Biochemist: The target is a heavy-metal resistance protein: MKATIFFLYLMCGFCGMAQMDCILGVGGRDNEAIIKVFELTEEQQENLKNWSAEVRVRNDVFKEKAKYLMKQNEESSPEVLIEVSKKYQSYIDSMANNVRLIDKRLLGTFSQAQYDRYLKLCSQLTLRPIYINRSVDEN

The starting minibinder is: DEEKEEEAEETREKIKKLFRLFRRFMKALDEEEAAIRKMMEGADEDEAKELAEELFILQQVRAVVTPAFFPKLQALLDELSRVSQ

Predicted structure:
């Protein structure tokens, strides 16, 4: 069993039984892995490049705000830290929402074979796949 | 009183330890990612695909850890607030 899979098992136990979304992570550290794992076509790779740039512009602002917020509040009072934690969480949620929207775009370009591979990986990890509009599946 | 002050200081230490643990875990993920990427540089096509799948899985781990951290942090911050009053 690969070390990365072992870490995932530990994290699933740590997080309890809540099922998390199965992301692609467009615009993060994952673009190279996305290309290789899903065997993206040249057109899909160009889309990934452009959409990565789009989401990075938006999320770099949130990332810097989150870093600054935590640095400025290392010694703050408990009541301030409660509000800081809520604000930090809102930045993280905003970044995740931006990525999810772009992930859905890329998944929308997937062939059936690519999407089936995505579903298989999500199932192996016990993660909830991102639903995309495939009208054939929705009766 | 002294008991409340000791309890508050203990809770602050737990918060510091939780941040250190989170940072160390994220650093370990970064190191694993770097190792996988280095192995991919020397890999043939089949090996590179397998390593890319491991990298994809590692990024799922990152996505899970952040939500797990904040409820624990929030609980300690609530405890500290209660003890400090």
């Amino acid at each position: 069993m690969k070390a990365t899979i072992f870490f995932l098992y530990l994290m699933c136990g740590f997080c309890g039984m809540a099922q998390m979304d199965c992301i692609l992570g467009v615009g993060g550290r994952d673009n190279e892995a996305i290309i290789k794992v899903f065997e993206l076509t040249e057109e899909q790779q160009e889309n990934l490049k452009n959409w990565s740039a789009e989401v990075r512009v938006r999320n770099d602002v949130f990332k810097e705000k989150a870093k600054y917020l935590m640095k400025q509040n290392e010694e703050s009072s408990p009541e301030v830290l409660i509000e800081v934690s809520k604000k930090y969480q809102s930045y993280i949620d905003s970044m995740a929402n931006n990525v999810r929207l772009i992930d859905k775009r890329l998944l929308g370009t997937f062939s059936q074979a690519q999407y089936d591979r995505y579903l298989k990986l999500c199932s192996q990890l016990t993660l909830r796949p991102i639903y995309i509009n495939r009208s054939v599946d929705e009766n | 009183d002294e008991e409340k002050e000791e309890e508050a200081e203990e809770t602050r230490e737990k918060i510091k330890k939780l941040f250190r643990l989170f940072r160390r875990f994220m650093k370990a993920l970064d190191e694993e990612e770097a190792a996988i990427r280095k192995m991919m540089e020397g890999a043939d096509e089949d090996e590179a695909k397998e390593l890319a799948e491991e990298l994809f899985i590692l990024q799922q781990v990152r996505a899970v850890v952040t939500p797990a951290f904040f409820p624990k942090l929030q609980a300690l911050l609530d405890e500290l607030s209660r003890v400090s009053q």

Structural biologist: Every structure and binding outcome here is predicted from a modeled interface, not measured.

Biochemist: What does L77→I do in the binder's second helix?

Structural biologist: It gives a large predicted gain and joins the parent sequence, on which the next design is built. Leucine touches target L81 and I82, while isoleucine touches only I82. Its branching may fit that hydrophobic surface better, though the contacts don't explain so large an effect.

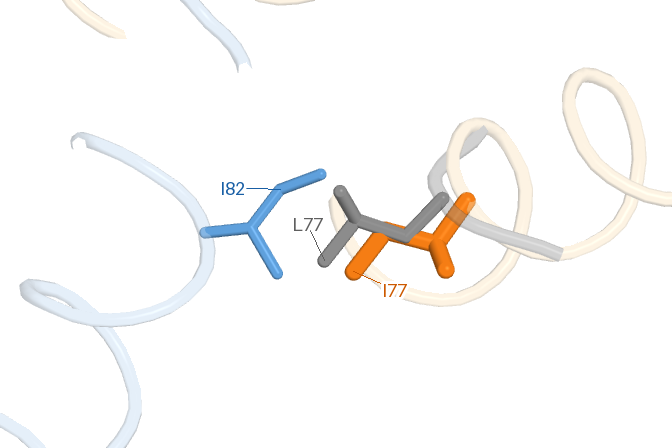
L77→I beside target I82, with the old binder overlaid on the new pose, the old side chain gray, the new one orange and target residues blue. In every panel, a dashed line is a polar contact in that particular model; some don't hold up in repeat predictions, and the text doesn't count them.

Biochemist: And P67→N, in the same helix?

Structural biologist: Computed binding goes up, so it is kept. Both residues contact target M20. Binder F19 gains target S85, while binder A63 and K72 lose target I23 and F14, respectively. Removing proline plausibly relieves strain in the helix.

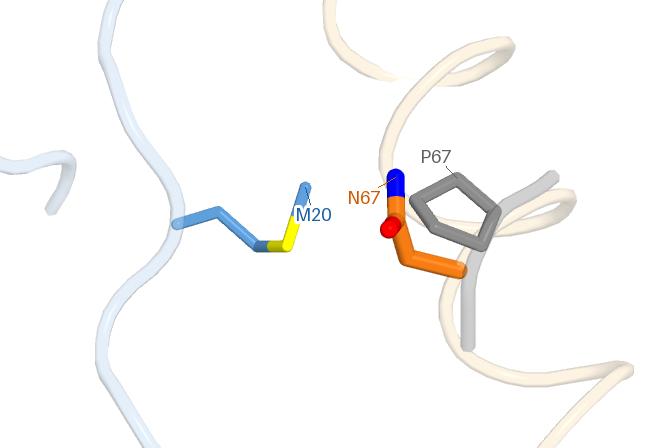
P67→N beside target M20.

Biochemist: How does Q59→F fare?

Structural biologist: It scores far below the parent sequence. Phenylalanine still lies against target D30 but cannot make glutamine's hydrogen bond to it. Covering a carboxylate with a nonpolar ring is probably costly.

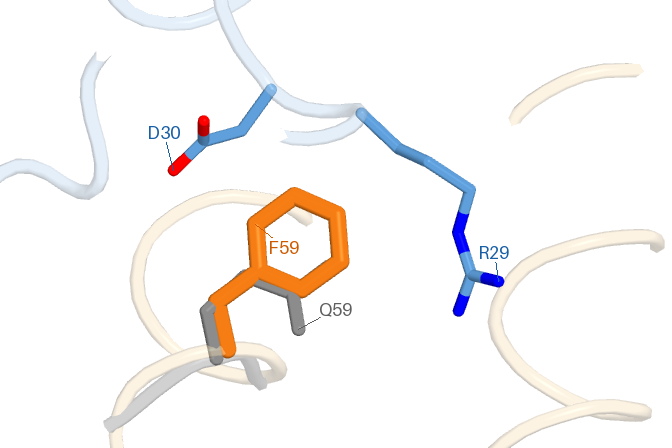
Q59→F with target R29 and D30.

Biochemist: What about R23→K, in the first helix?

Structural biologist: That is a large predicted loss, so arginine stays. It rests against target M70 and E74 and hydrogen-bonds to the E74 backbone, whereas lysine only grazes E74. Binder I15 also loses target P78. Arginine's reach and hydrogen bonding seem to matter beyond its charge.

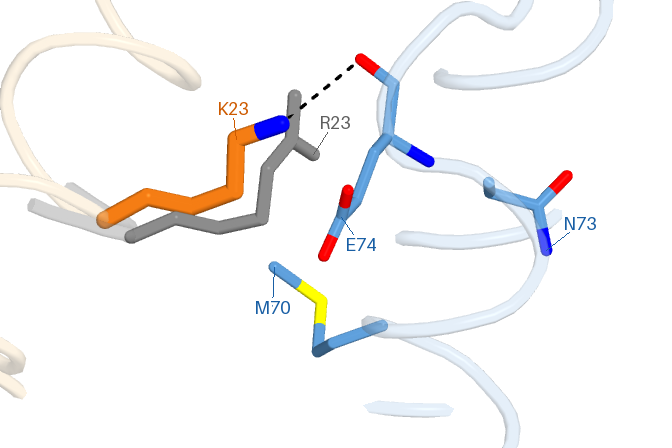
R23→K with target M70, N73 and E74.

Biochemist: What happens with F70→K, in the second helix?

Structural biologist: Computed binding goes down, and the mutation is dropped. The ring's contacts with target Y88 and Q89 give way to a contact with target I92 and a salt bridge to D93. That charge pair apparently cannot replace the aromatic packing.

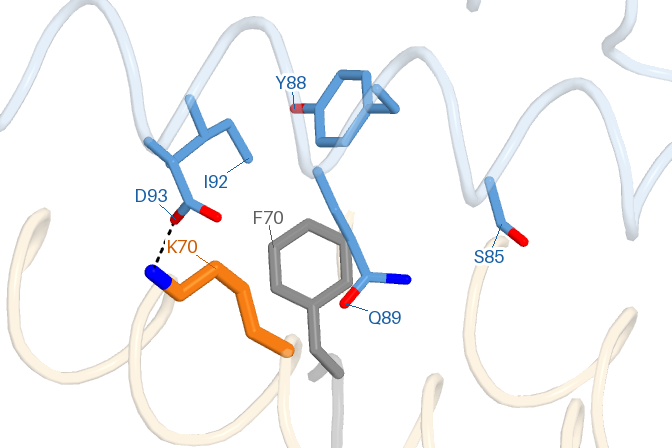
F70→K with target S85, Y88, Q89, I92 and D93.

Biochemist: And R12→H, early in the first helix?

Structural biologist: It is computed to be strongly unfavorable. Arginine touches target P78 and forms a salt bridge with E79, which a shorter, mostly neutral histidine might not sustain. This design cannot be placed reliably, so its contacts are unknown.

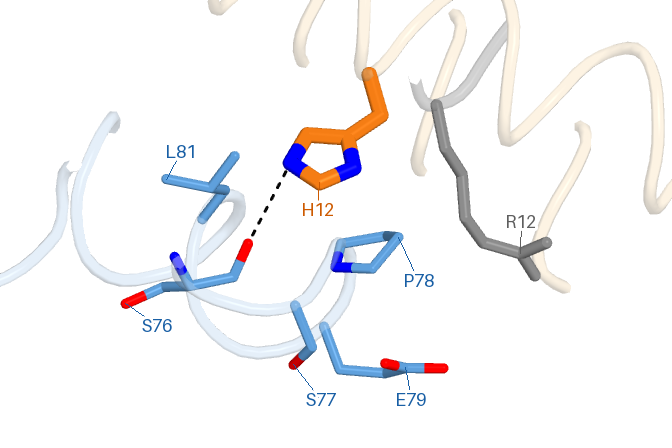
R12→H with target S76, S77, P78, E79 and L81.

Biochemist: What does F22→V do, further along that helix?

Structural biologist: Computed binding goes down sharply, so phenylalanine remains. Its ring sits against target Y88, and valine may be too small to substitute. The new binding arrangement is too uncertain to confirm that.

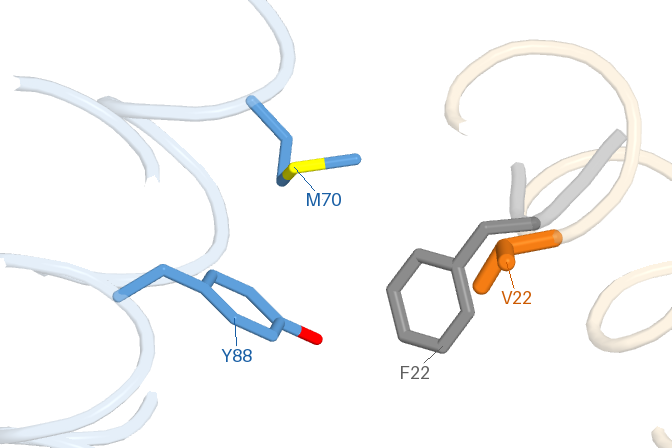
F22→V with target M70 and Y88.

Biochemist: How about Q60→N, in the second helix?

Structural biologist: This design scores above the parent sequence and replaces it. Asparagine keeps the hydrogen bond to the target's I23 backbone and the contacts with L125 and L127, while binder F56 gains target C22. The shorter amide may allow a closer fit.

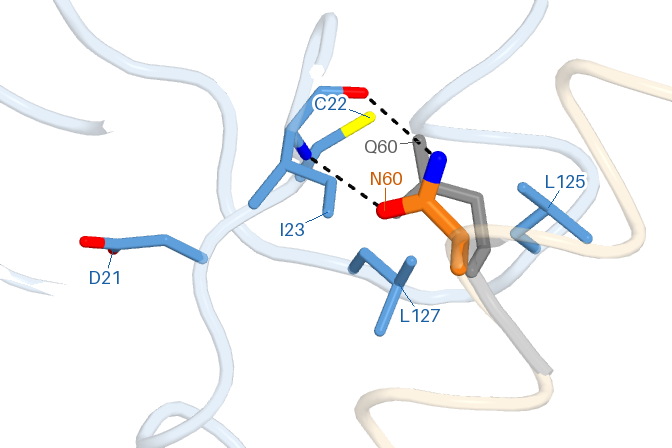
Q60→N with target D21, C22, I23, L125 and L127.

Biochemist: What comes of R12→E?

Structural biologist: A predicted loss, so it is set aside. Glutamate still touches target P78, but the salt bridge to target E79 disappears, as does binder I15's contact with P78. This suggests that a positive charge suits the position.

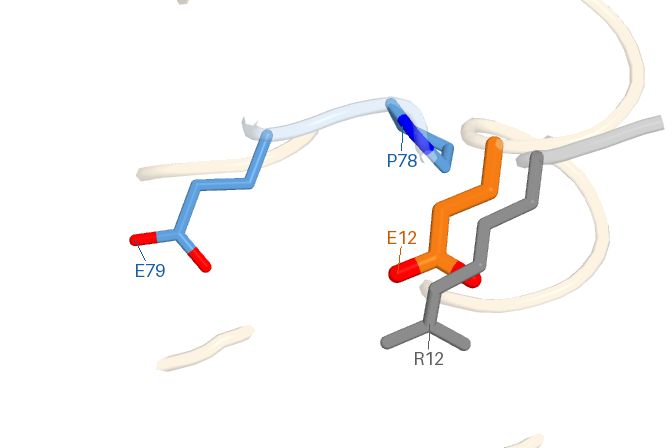
R12→E with target P78 and E79.

Biochemist: And K72→A, in the second helix?

Structural biologist: It is computed to be favorable and is carried forward. Lysine has no stable partner in the parent sequence, whereas alanine touches target F14, although binder L73 loses target S85. The benefit may come from removing a charge near a hydrophobic patch, and not necessarily from the new contact.

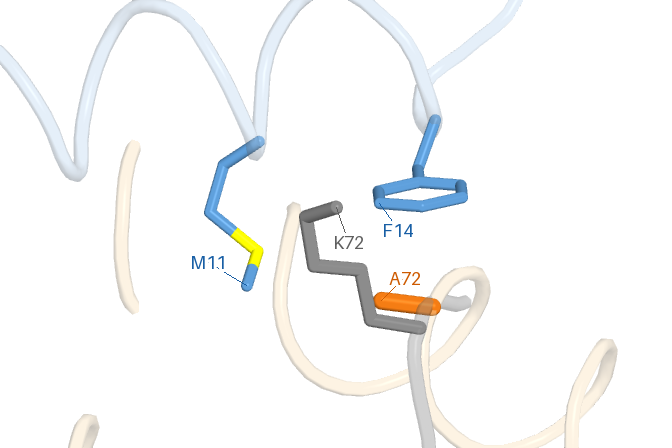
K72→A with target M11 and F14.

Biochemist: What about nearby Q74→T?

Structural biologist: It scores below the parent sequence. Neither residue holds a target contact. Binder I15 trades target I82 for L81, and binder R23 gains target M70, which doesn't clearly explain the loss. Threonine's lower helix propensity might contribute.

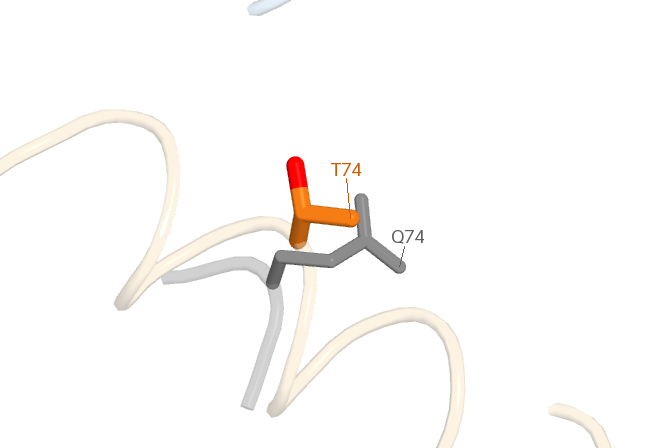
Q74→T, with no target residue close enough to draw.

Biochemist: What does S84→I do at the binder's C-terminal end?

Structural biologist: Computed binding is about unchanged, and serine stays. Neither side chain engages the target steadily, so the added hydrophobic bulk seems to have no partner. Elsewhere, binder E32 picks up target M1.

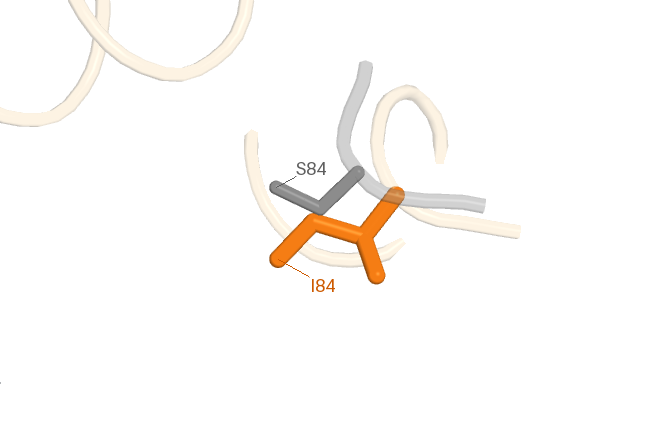
S84→I, with no target residue within drawing range.

Biochemist: How does R12→K compare?

Structural biologist: It scores about level with the parent sequence, which keeps arginine. Lysine preserves both the target P78 contact and the E79 salt bridge. Taken with histidine and glutamate, this points to a need for a long, positively charged side chain.

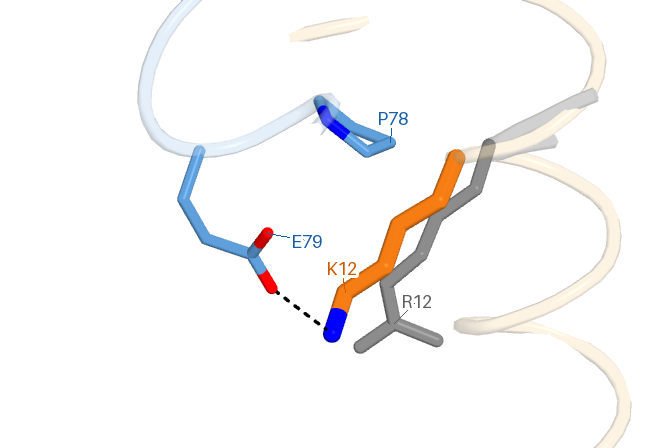
R12→K with target P78 and E79.

Biochemist: And I15→F, one helical turn along?

Structural biologist: The predicted loss is large, so isoleucine stays. It contacts target P78 and I82, while phenylalanine meets L81 instead. Binder R12 loses its salt bridge, and binder F19 and R23 lose packing against target S85 and E74, respectively. The bulky ring probably disturbs this whole stretch.

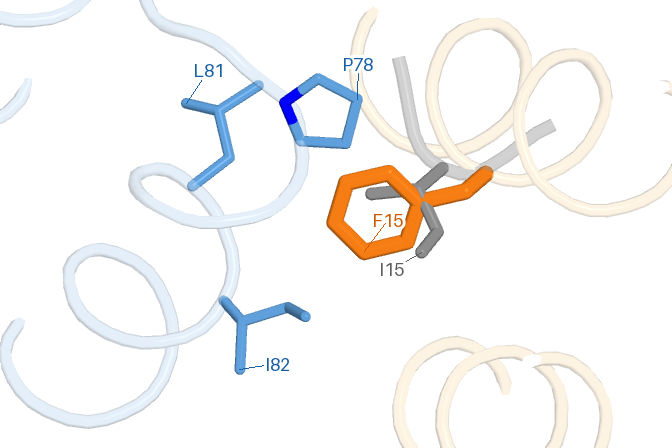
I15→F with target P78, L81 and I82.

Biochemist: What about S81→T, late in the second helix?

Structural biologist: It is computed to be roughly neutral and isn't kept. Neither residue has a lasting target contact, and binder I15 loses target I82 without evident cost.

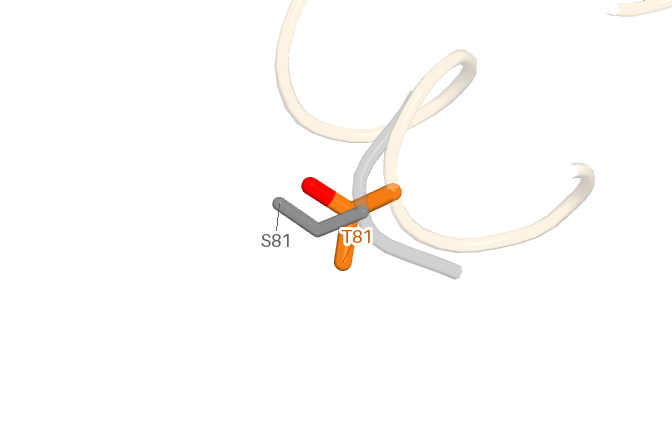
S81→T, with no target residue near enough to show.

Biochemist: What happens with A72→L?

Structural biologist: Computed binding holds about steady, and alanine remains. Leucine loses the target F14 contact, while binder R23 gains a salt bridge to target E74. This fits the idea that removing lysine matters more here than touching F14.

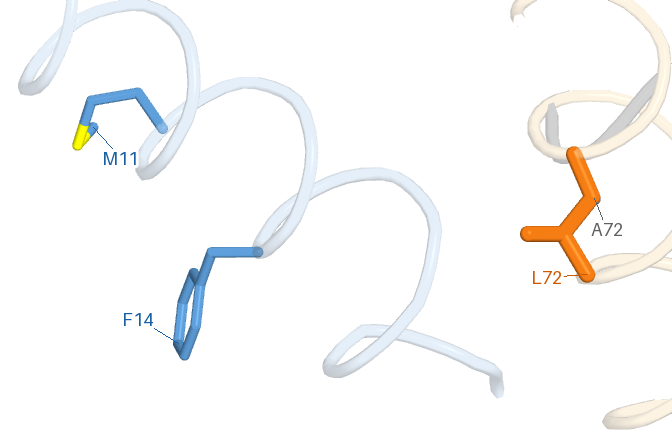
A72→L with target M11 and F14.

Biochemist: And L55→N, earlier in that helix?

Structural biologist: There is no clear predicted gain or loss, so leucine stays. Both residues touch target A33, suggesting a tolerant position. Binder I15 and A52 lose target I82 and K36, respectively, and binder R37 loses its salt bridge to target D30, with little net effect.

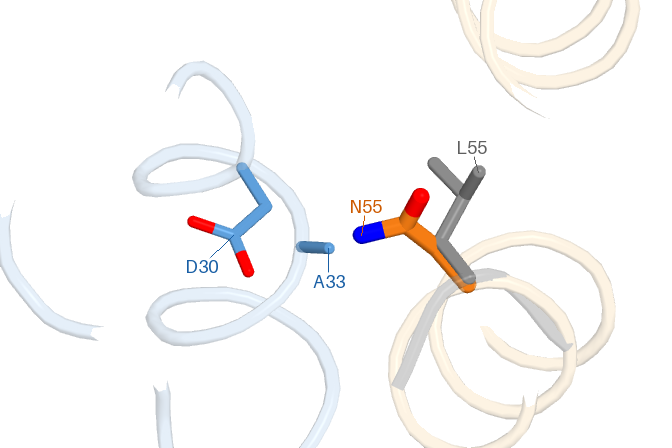
L55→N with target D30 and A33.

Biochemist: How does F69→Q fare, also in the second helix?

Structural biologist: It scores far below the parent sequence. Neither residue contacts the target consistently, yet the binder shifts. Its I15 and K16 lose target P78, I15 also loses target I82, and binder R62 nears the like-charged target R29, though binder E33 gains a salt bridge there. F69 may support the binder's own shape.

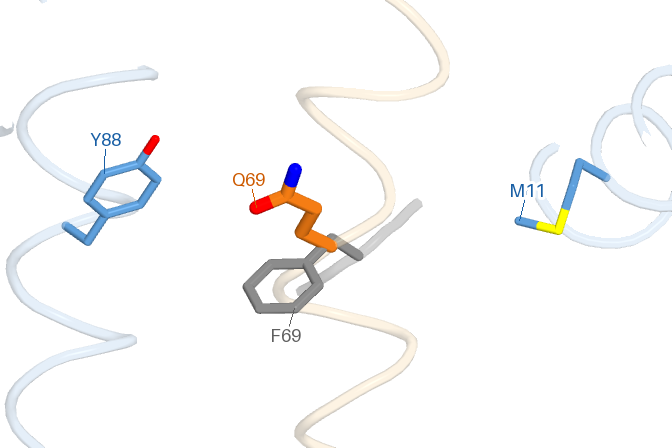
F69→Q with target M11 and Y88.

Biochemist: Which design is best overall?

Structural biologist: The one carrying L77→I + P67→N + Q60→N + K72→A, which scores far above the start and has a confidently modeled interface. Its sequence is: DEEKEEEAEETREKIKKLFRLFRRFMKALDEEEAAIRKMMEGADEDEAKELAEELFILQNVRAVVTNAFFPALQALIDELSRVSQ

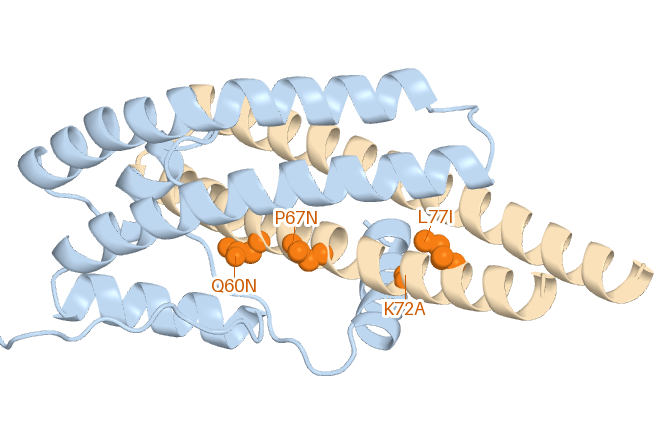
The final complex, with the target pale blue, the binder pale orange and side chains that differ from the start as orange spheres.

Biochemist: So what does this target want from a binder?

Structural biologist: On the binder's first helix, the predictions favor arginine or lysine at 12 for target E79, a compact hydrophobic residue at 15 for target P78 and I82, an aromatic ring at 22 for target Y88, and arginine at 23 for the target's E74 backbone.

On the second helix, they favor glutamine at 59 and asparagine at 60, both hydrogen-bonding to the target backbone around I23 in the final model. They also favor asparagine over proline at 67, phenylalanine at 69 and 70, an uncharged alanine or leucine at 72, and isoleucine at 77 against target I82. Binder F56 sits among target C22, L24, F38 and L121, though no mutation tests it.

The predictions argue against bulky rings at binder positions 15 and 59, lysine at 23, 70 or 72, and threonine at 74. Positions 55, 81 and 84 tolerate the mutations tried, but as binder F69 suggests, a residue without a steady target contact is not always free to change.